# Shaping a nanobody against the JetD C-terminal domain

Our target is a Wadjet protein JetD C-terminal domain-containing protein from Pseudomonadota: MGVRDGVKYAKCIYWGDLDTHGFAILHRARSYLPSLQSVLMDEDTLLRHKALWVDEKEQHPAAELTLLTEAEQEVYQGLKRQRWGQNVRLEQERIAWDAAQSTLQRLAVPV

We start from this nanobody: QVQLVESGGGLVQPGRSLRLSCAASGYDISTKAMAWYRQAPGKQRELVASIYSRGNTNYADSVKGRFTISRDNGKNTVYLQMNSLKPEDTAVYYCNVPATNYWGQGTQVTVSS

Here is the predicted structure of the unmutated complex.
């Protein structure tokens, strides 16, 4: 994607599982789509859905994913360091649609 | 206003080295990830290297062991040291702030006999 004055870029959104592999996929996807924005992969989303948590069988091995934002990296590091429990995972498909819909509508507004 | 300005590109022979710089203004890079991408004619843009705010790095397989990304937060600048250059490294190299639309204008690197 080249740089152009006065041209709006299409907003690209990634909504994956809230686990270490989900962030690894975000990191890799951002290598192709540098402006890619994550949705519902933040700490607030994780903590609001504790009843839906499951285990991630095997965490992603990287100590750090360099294409994550500071906020995304803090969640990734929290998962890696077992801050919220052993190998916590929240599958994106378990998140209530009304919560997902309001977030997606907010992100679809052009900036 | 955010600006990223790349420099250091040029024409070099295979096996030689170049050092690219990306000077940022209007944006403090000291707490942010920074990345270098490249795009050869007719090809998709690809990640070359990235560096996290705390200094951890990541590299494309094609450049591992030859390229080194680094940062000098005091100068608000990111570097790409490119050693053992190959014709396949010929591309326009761009500096980027991940998860933003902040890009430099690009600097041409041409590796040819």
């Amino acid at each position: 994607m080249g740089v152009r004055d006065g041209v709006k870029y299409a907003k690209c959104i990634y909504w994956g599982d809230l686990d270490t592999h989900g962030f690894a996929i975000l990191h890799r996807a951002r290598s192709y789509l540098p402006s890619l924005q994550s949705v519902l992969m933040d700490e607030d989303t994780l903590l609001r859905h504790k009843a839906l948590w499951v285990d991630e069988k095997e965490q992603h091995p990287a100590a750090e994913l360099t294409l994550l934002t500071e906020a995304e990296q803090e969640v990734y590091q929290g998962l890696k360091r077992q801050r919220w429990g052993q190998n916590v995972r929240l599958e994106q498909e378990r998140i209530a649609w009304d919560a997902a819909q309001s977030t997606l509508q907010r992100l679809a507004v052009p900036v | 206003q955010v600006q990223l300005v790349e420099s250091g590109g040029g024409l070099v022979q295979p096996g030689r080295s170049l050092r690219l710089s990306c000077a940022a203004s209007g944006y403090d890079i000291s707490t942010k990830a920074m990345a270098w991408y490249r795009q050869a004619p007719g090809k998709q843009r690809e990640l070359v290297a990235s560096i996290y705010s705390r200094g951890n790095t990541n590299y494309a397989d094609s450049v591992k062991g030859r390229f080194t990304i680094s940062r000098d937060n005091g100068k608000n600048t990111v570097y790409l040291q490119m050693n053992s250059l190959k014709p396949e490294d010929t591309a326009v190299y761009y500096c980027n702030v991940p998860a933003t639309n902040y890009w430099g204008q690009g600097t041409q690197v041409t590796v040819s006999s």

The site on the target has two neighbouring parts. One runs from helical Arg30, Ser31 and Tyr32 into a loop from Pro34 to Gln37. The other takes in loop residues Glu64 and Thr66 through Thr69, then helical Glu70, Gln73, Glu74 and Gln77. The nanobody's CDR3 lies mainly against the first part and its CDR2 against the second, with framework residues helping. We number sequentially along each chain, without an antibody scheme.

Every structure here is a prediction, and every verdict on binding is computed from those structures, not measured.

## The binder loops around Pro34 and Thr66

We begin in CDR3 with A99S+N101V. The binder's Ala99 rests on the target's Arg30 and hydrogen-bonds through its backbone to Pro34 and Gln37, while Asn101 grazes the target's Ser35. This mutant ranks lower than the starting design. The model cannot place it reliably, so we have no new contacts to read and cannot tell which change is responsible.

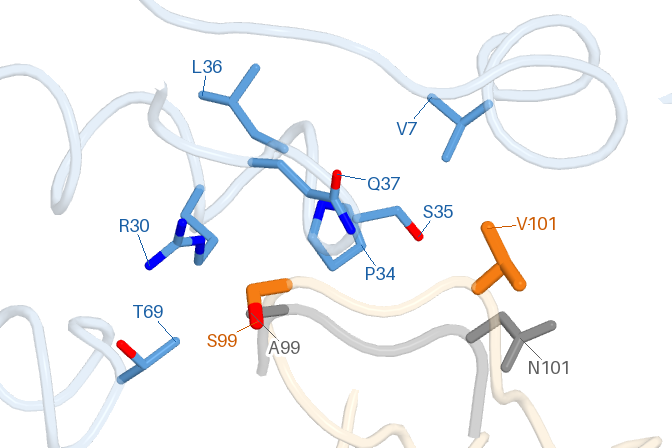
A99S+N101V near the target's Arg30, Pro34, Ser35 and Gln37, with old side chains gray, new ones orange and target residues blue. Throughout, dashed lines are the polar contacts of just the one model drawn; the text goes by what most predictions agree on, which may be fewer bonds.

Next comes A35P+N58F. The binder's Ala35 just reaches the target's Leu67, and its Asn58 lies against Thr66. Computed binding goes down, again without a dependable pose. Proline could disturb the strand it sits in, or phenylalanine could be too bulky beside Thr66.

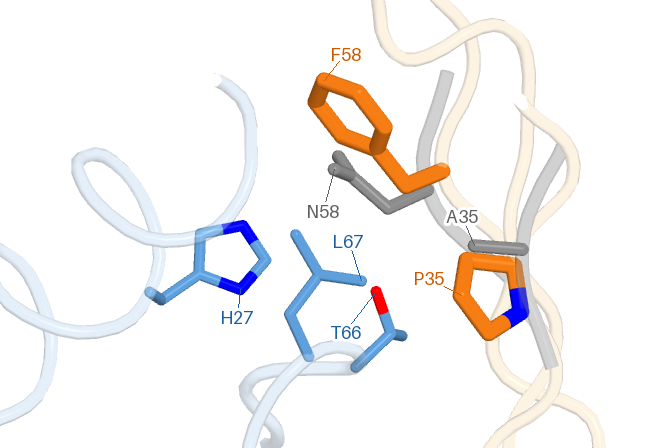
A35P+N58F with the target's His27, Thr66 and Leu67.

Now take N96M, at a CDR3 asparagine that only brushes the target's Pro34. The mutant is expected to be a stronger binder, and it becomes the best design so far. Met96 settles against Pro34, probably because a flexible, nonpolar side chain suits the proline ring better than an amide does. Elsewhere, the binder's Asn101 gains a hydrogen bond to the target's Ser35, and its Tyr52 stops leaning on Glu70.

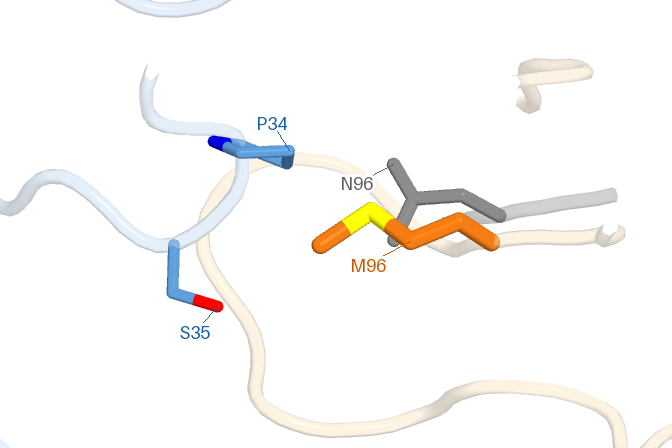
N96M beside the target's Pro34 and Ser35.

With Met96 in place, we try N101V alone, at the asparagine now bonded to the target's Ser35. Computed binding drops sharply, and no trustworthy pose emerges. Valine's side chain cannot hydrogen-bond, so the loss of that polar link is a plausible cause.

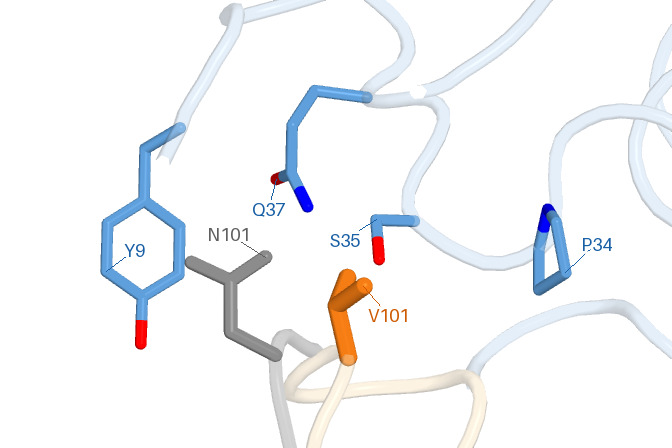
N101V, overlaid on the earlier pose, with the target's Pro34, Ser35 and Gln37.

Y52F+M96F puts phenylalanine in two loops. The binder's Tyr52 lies across the target's Glu64, Thr66 and Gln73, and Met96 covers Pro34. By the model, this mutant is far less likely to bind. Its placement is uncertain; a rigid ring might fit Pro34 less well than methionine, but the missing tyrosine hydroxyl could also matter.

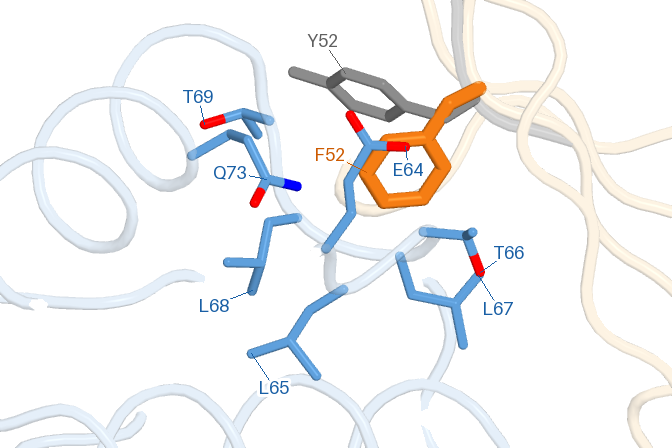
Y52F, overlaid on the earlier pose, with the target's Glu64, Thr66 and Gln73.

T100S removes just a methyl group from a binder residue whose backbone hydrogen-bonds to the target's Ser35. It is predicted to be very harmful, and the complex has no convincing arrangement. The contacts do not explain this, since serine has the same backbone. Perhaps threonine's branched side chain helps hold CDR3 in shape.

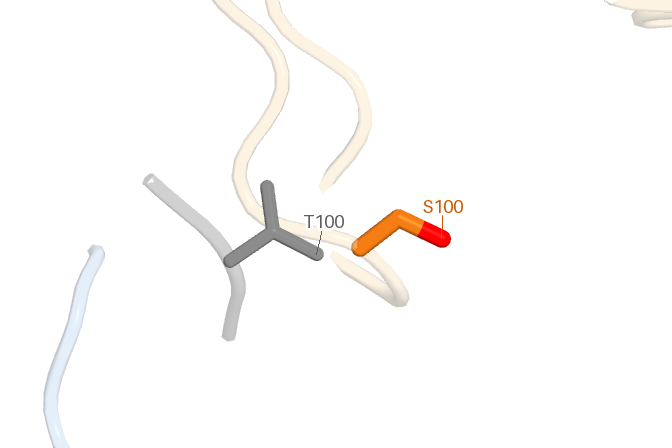
T100S, with no target residue near enough to be drawn.

In T31R+M96F, the binder's Thr31 starts in faint contact with the target's Glu70, and Met96 against Pro34. The pair ranks far lower than the best design so far. There is no reliable pose to inspect. Phe96 has now appeared with different partners in two poor mutants, which makes it a suspect without isolating it.

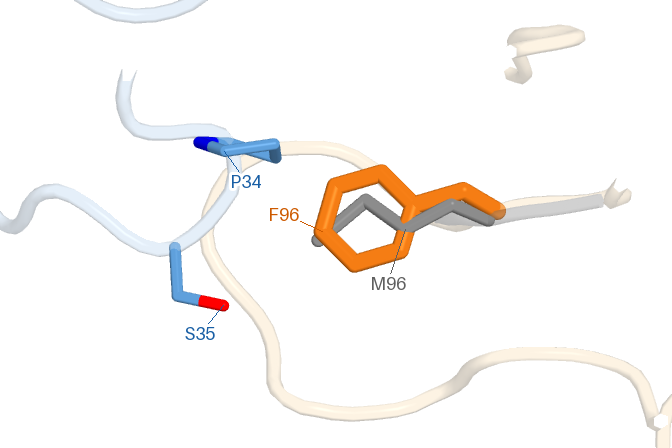
M96F next to the target's Pro34 and Ser35.

Y52R+A99V involves both parts of the site: the binder's Tyr52 meets the target's Glu64, Thr66 and Gln73, and Ala99 sits close against Arg30, Pro34 and Gln37. We get a much weaker predicted binder, with no settled position. Arginine would seem to suit the nearby glutamates, but valine may crowd the close backbone approach at position 99.

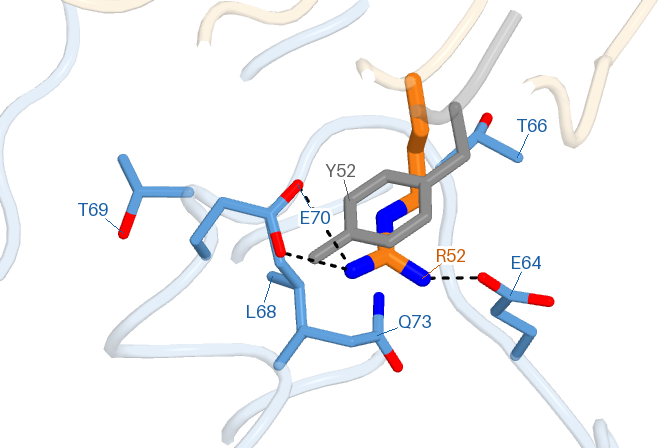
Y52R among the target's Glu64, Thr66, Glu70 and Gln73.

## The face opposite Glu64 to Glu70

Consider A35R+Y52F. The binder's Ala35 is at the fringe of the target's Leu67, and Tyr52 still spans Glu64, Thr66 and Gln73. Computed binding falls a long way. The model offers no firm pose, though a long, charged arginine seems an awkward replacement for a small residue facing leucine.

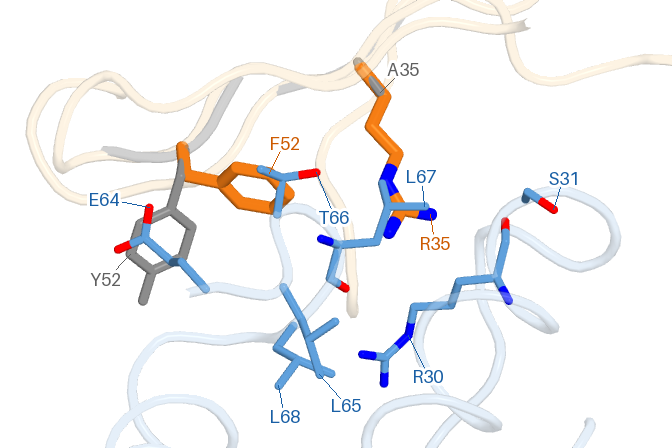
A35R+Y52F, overlaid on the earlier pose, with the target's Arg30, Glu64, Thr66 and Leu67.

Then we have A33S+N58G. The binder's Ala33 lightly touches the target's Thr66, Leu68 and Glu70, while Asn58 rests on Thr66. This mutant ranks higher, and we carry both changes forward. Ser33 hydrogen-bonds to the backbone of Thr66 and Leu68, whereas Gly58 keeps only a trace of contact with Thr66. A hydroxyl finding exposed loop backbone is an appealing explanation, although the glycine may contribute too.

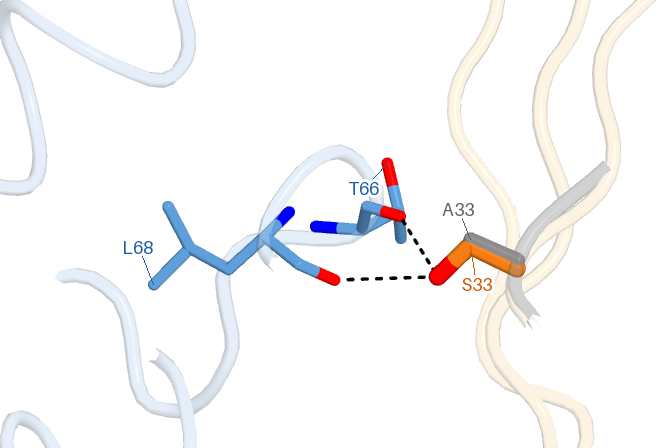
A33S with the target's Thr66 and Leu68.

A35Y+S50I enlarges two binder residues near the target's Leu67. Ala35 hardly touches it; Ser50 sits against it and hydrogen-bonds to Thr66. The mutant is expected to be a far weaker binder, and it cannot be positioned with confidence. Isoleucine gives up the serine hydroxyl, and either larger side chain may leave Leu67 too little room.

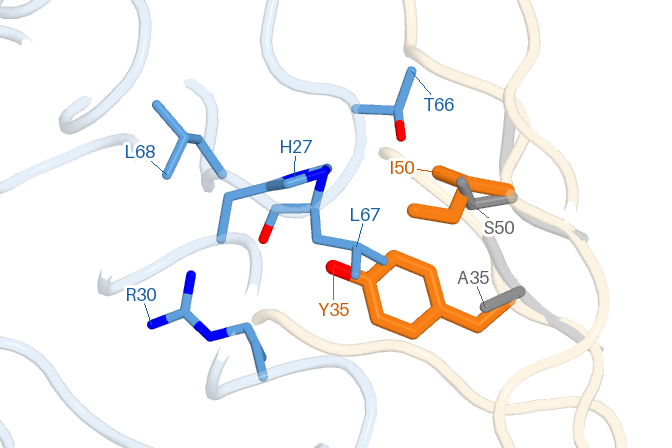
A35Y+S50I, overlaid on the earlier pose, around the target's Thr66, Leu67 and Leu68.

T31E+N101R adds a charge at the binder's Thr31, which skims the target's Glu70, and another at Asn101, which bonds to Ser35. It ranks far lower. The nanobody shifts, leaving Glu31 without a steady contact and Arg101 near the target's Arg30. The binder's Leu47 gains a backbone bond to the target's Ser31, but its Lys32 loses a backbone bond to Glu70, and Ser33 lets go of Thr66 and Leu68. Repulsion between like charges may be involved at either changed position.

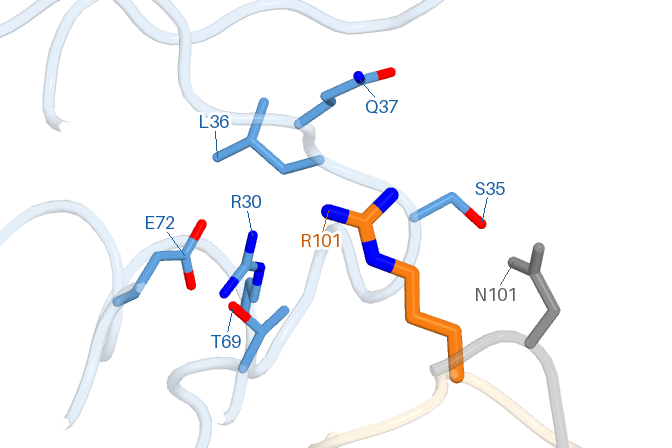
N101R, with the old binder overlaid on the new pose, near the target's Arg30, Ser35 and Gln37.

With S33R+S50N we replace two binder serines: Ser33, bonded to the backbone of the target's Thr66 and Leu68, and Ser50, which engages Thr66 and Leu67. The pair is predicted to be very harmful. No credible pose results. Both newcomers can hydrogen-bond, so their size or geometry may be the trouble.

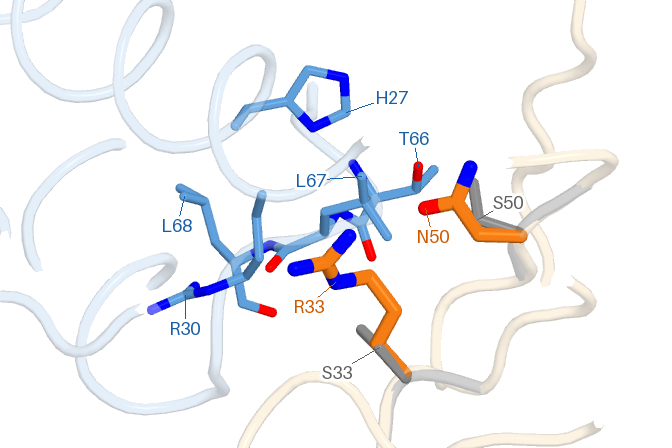
S33R+S50N, overlaid on the earlier pose, beside the target's Thr66, Leu67 and Leu68.

Y52K+M96E brings charges to the binder's Tyr52, which faces the target's Glu64, Thr66 and Gln73, and to Met96 on Pro34. Binding becomes much less likely, by the model, and the placement is unresolved. A carboxylate is a poor chemical match for a proline ring, but we cannot clear the lysine.

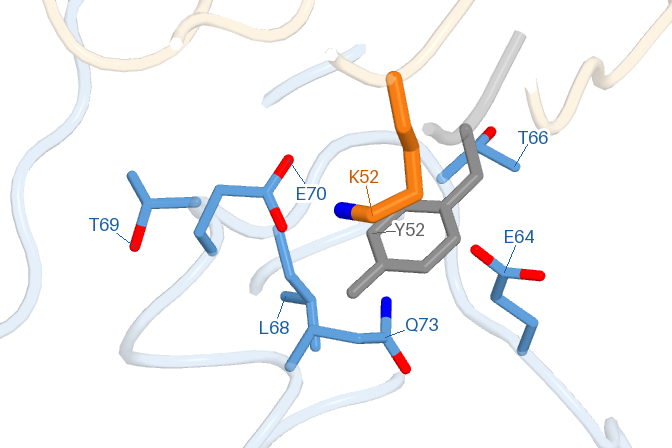
Y52K with the target's Glu64, Thr66, Glu70 and Gln73.

## The edge at Ser35

In S50F+T100Y, rings replace the binder's Ser50, which contacts the target's Thr66 and Leu67, and Thr100, whose backbone bonds to Ser35. Computed binding goes down steeply, with no reliable complex. Phenylalanine could crowd the Thr66 loop, and tyrosine could alter the shape of CDR3.

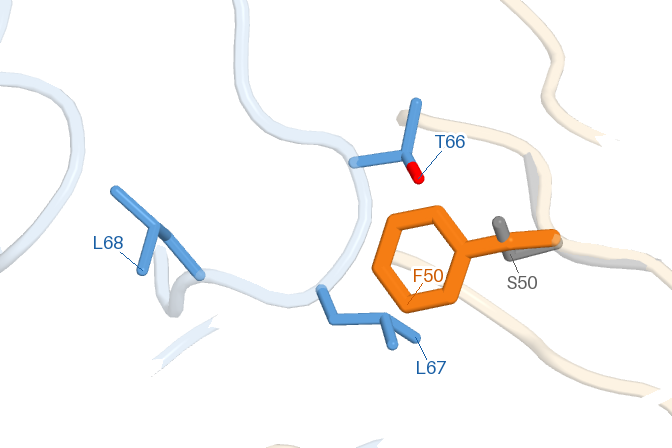
S50F, overlaid on the earlier pose, against the target's Thr66, Leu67 and Leu68.

T100E changes that same threonine alone, where the binder's backbone meets the target's Ser35. This mutant ranks far lower and lacks a dependable pose. With serine and glutamate each faring badly as single changes, the position appears to want threonine itself, possibly for the loop conformation it supports.

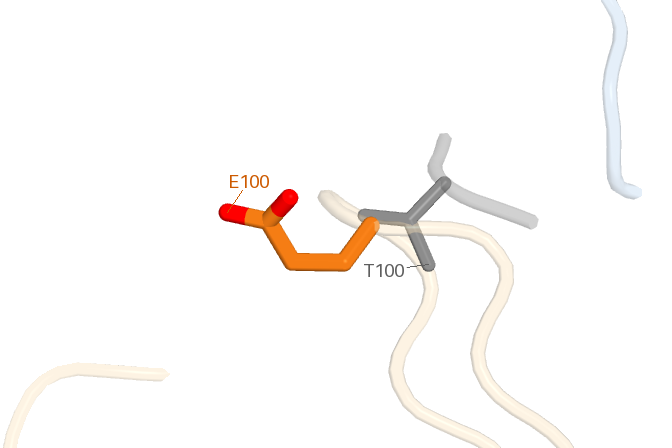
T100E, which has no target residue close enough to show.

Now S33N+N101W. The binder's Ser33 holds the backbone of the target's Thr66 and Leu68, and Asn101 bonds to Ser35. The mutant is expected to be a weaker binder. Asn33 preserves the backbone bonds, while Trp101 lies against the target's Lys11 and Ser35 without a hydrogen bond. The binder's Lys32 also loses its bond to Glu70. Tryptophan's surface contact may be a poor trade for asparagine's polar link, though the changes are not separated.

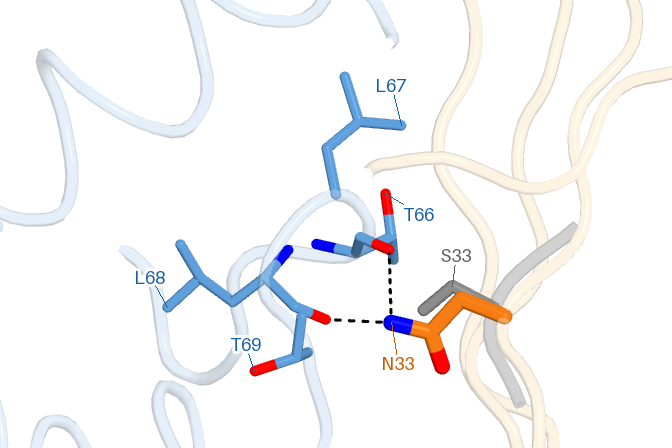
S33N with the target's Thr66, Leu67, Leu68 and Thr69.

## The acidic residues Glu64 and Glu70

Y52N shrinks the CDR2 tyrosine that lies over the target's Glu64, Thr66 and Gln73. It is predicted to be helpful, and this is now the best design so far. Asn52 hydrogen-bonds to Glu64, and the binder's Arg54 regains the salt bridge to Glu64 that it had at the start. A compact amide probably lets CDR2 engage the carboxylate more directly. That appears to outweigh Arg54 nearing the target's Arg81, a like charge, and the binder's Lys32 losing its backbone bond to Glu70.

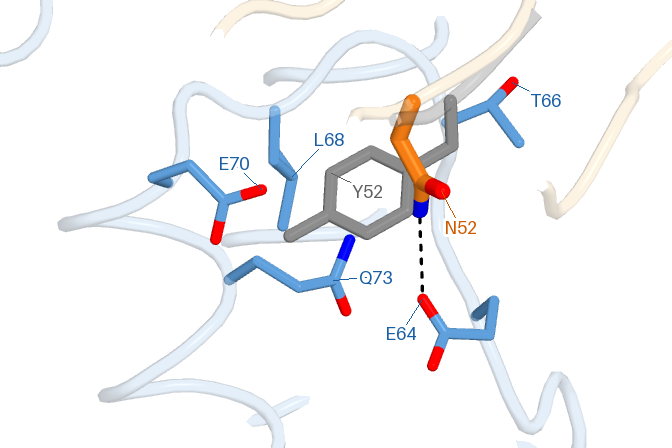
Y52N with the target's Glu64, Thr66, Glu70 and Gln73.

In CDR1, we try T31K+S33Q. The binder's Thr31 makes glancing contact with the target's Glu70, and Ser33 bonds to the backbone of Thr66 and Leu68. Computed binding goes up, and we keep both changes. Lys31 now lies against Glu70, and Gln33 rests on Leu68 and Thr69, giving up the serine's bonds. Longer side chains may cover this surface better, and lysine's charge suits a glutamate, although no salt bridge appears. Neither change can take the credit alone.

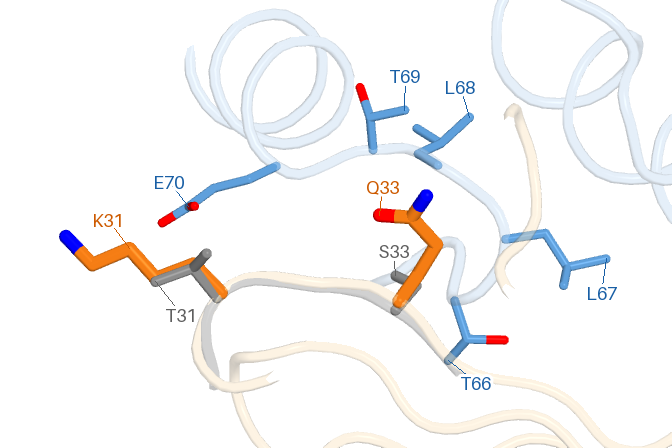
T31K+S33Q along the target's Thr66, Leu68, Thr69 and Glu70.

## What this target wants from a binder

The best design overall carries T31K+S33Q+Y52N+N58G+N96M. It ranks far higher than the start, and the model is confident of its interface.

Here is its sequence: QVQLVESGGGLVQPGRSLRLSCAASGYDISKKQMAWYRQAPGKQRELVASINSRGNTGYADSVKGRFTISRDNGKNTVYLQMNSLKPEDTAVYYCMVPATNYWGQGTQVTVSS

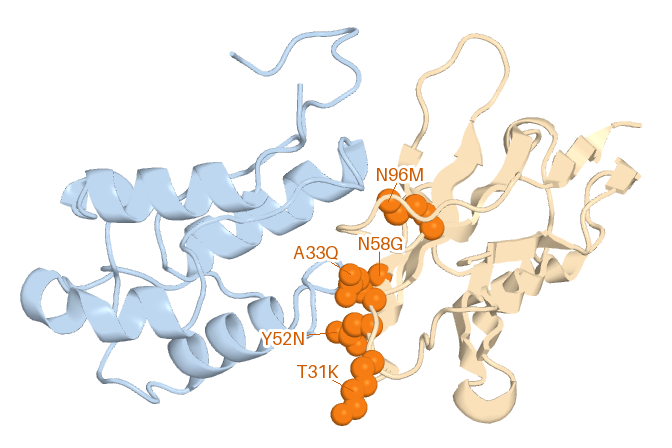
The final complex, with the target pale blue, the binder pale orange and side chains that differ from the start as orange spheres.

Around the target's Pro34, the predictions favor nonpolar cover. The binder's Met96 supplies it alongside framework Tyr37, Arg45 and Trp103, and Tyr37 also bonds to the backbone of the target's Arg30. They favor leaving the tip of CDR3 intact, with the backbones of Ala99 and Thr100 bonded to the target's Pro34 and Ser35, and the small, polar Asn101 also bonded to Ser35.

At the target's Leu67, the binder's Leu47 and Pro98 provide nonpolar contact, while Ser50 fits alongside and bonds to Thr66. Glu64 is best served, in the model, by a short hydrogen-bond donor at binder position 52 and a positive charge at 54, with Asn56 close by. Toward the target's Leu68 to Glu70, the favored pairing is a neutral, polar glutamine at binder position 33 with lysine at 31. Position 58 can do without a side chain.

The predictions argue most directly against replacing the binder's Thr100 or putting valine at 101. They also discourage larger residues at binder positions 35, 50 and 99, a ring or an acid at 96, and a positive charge at 101 near the target's Arg30, though those warnings all rest on paired changes.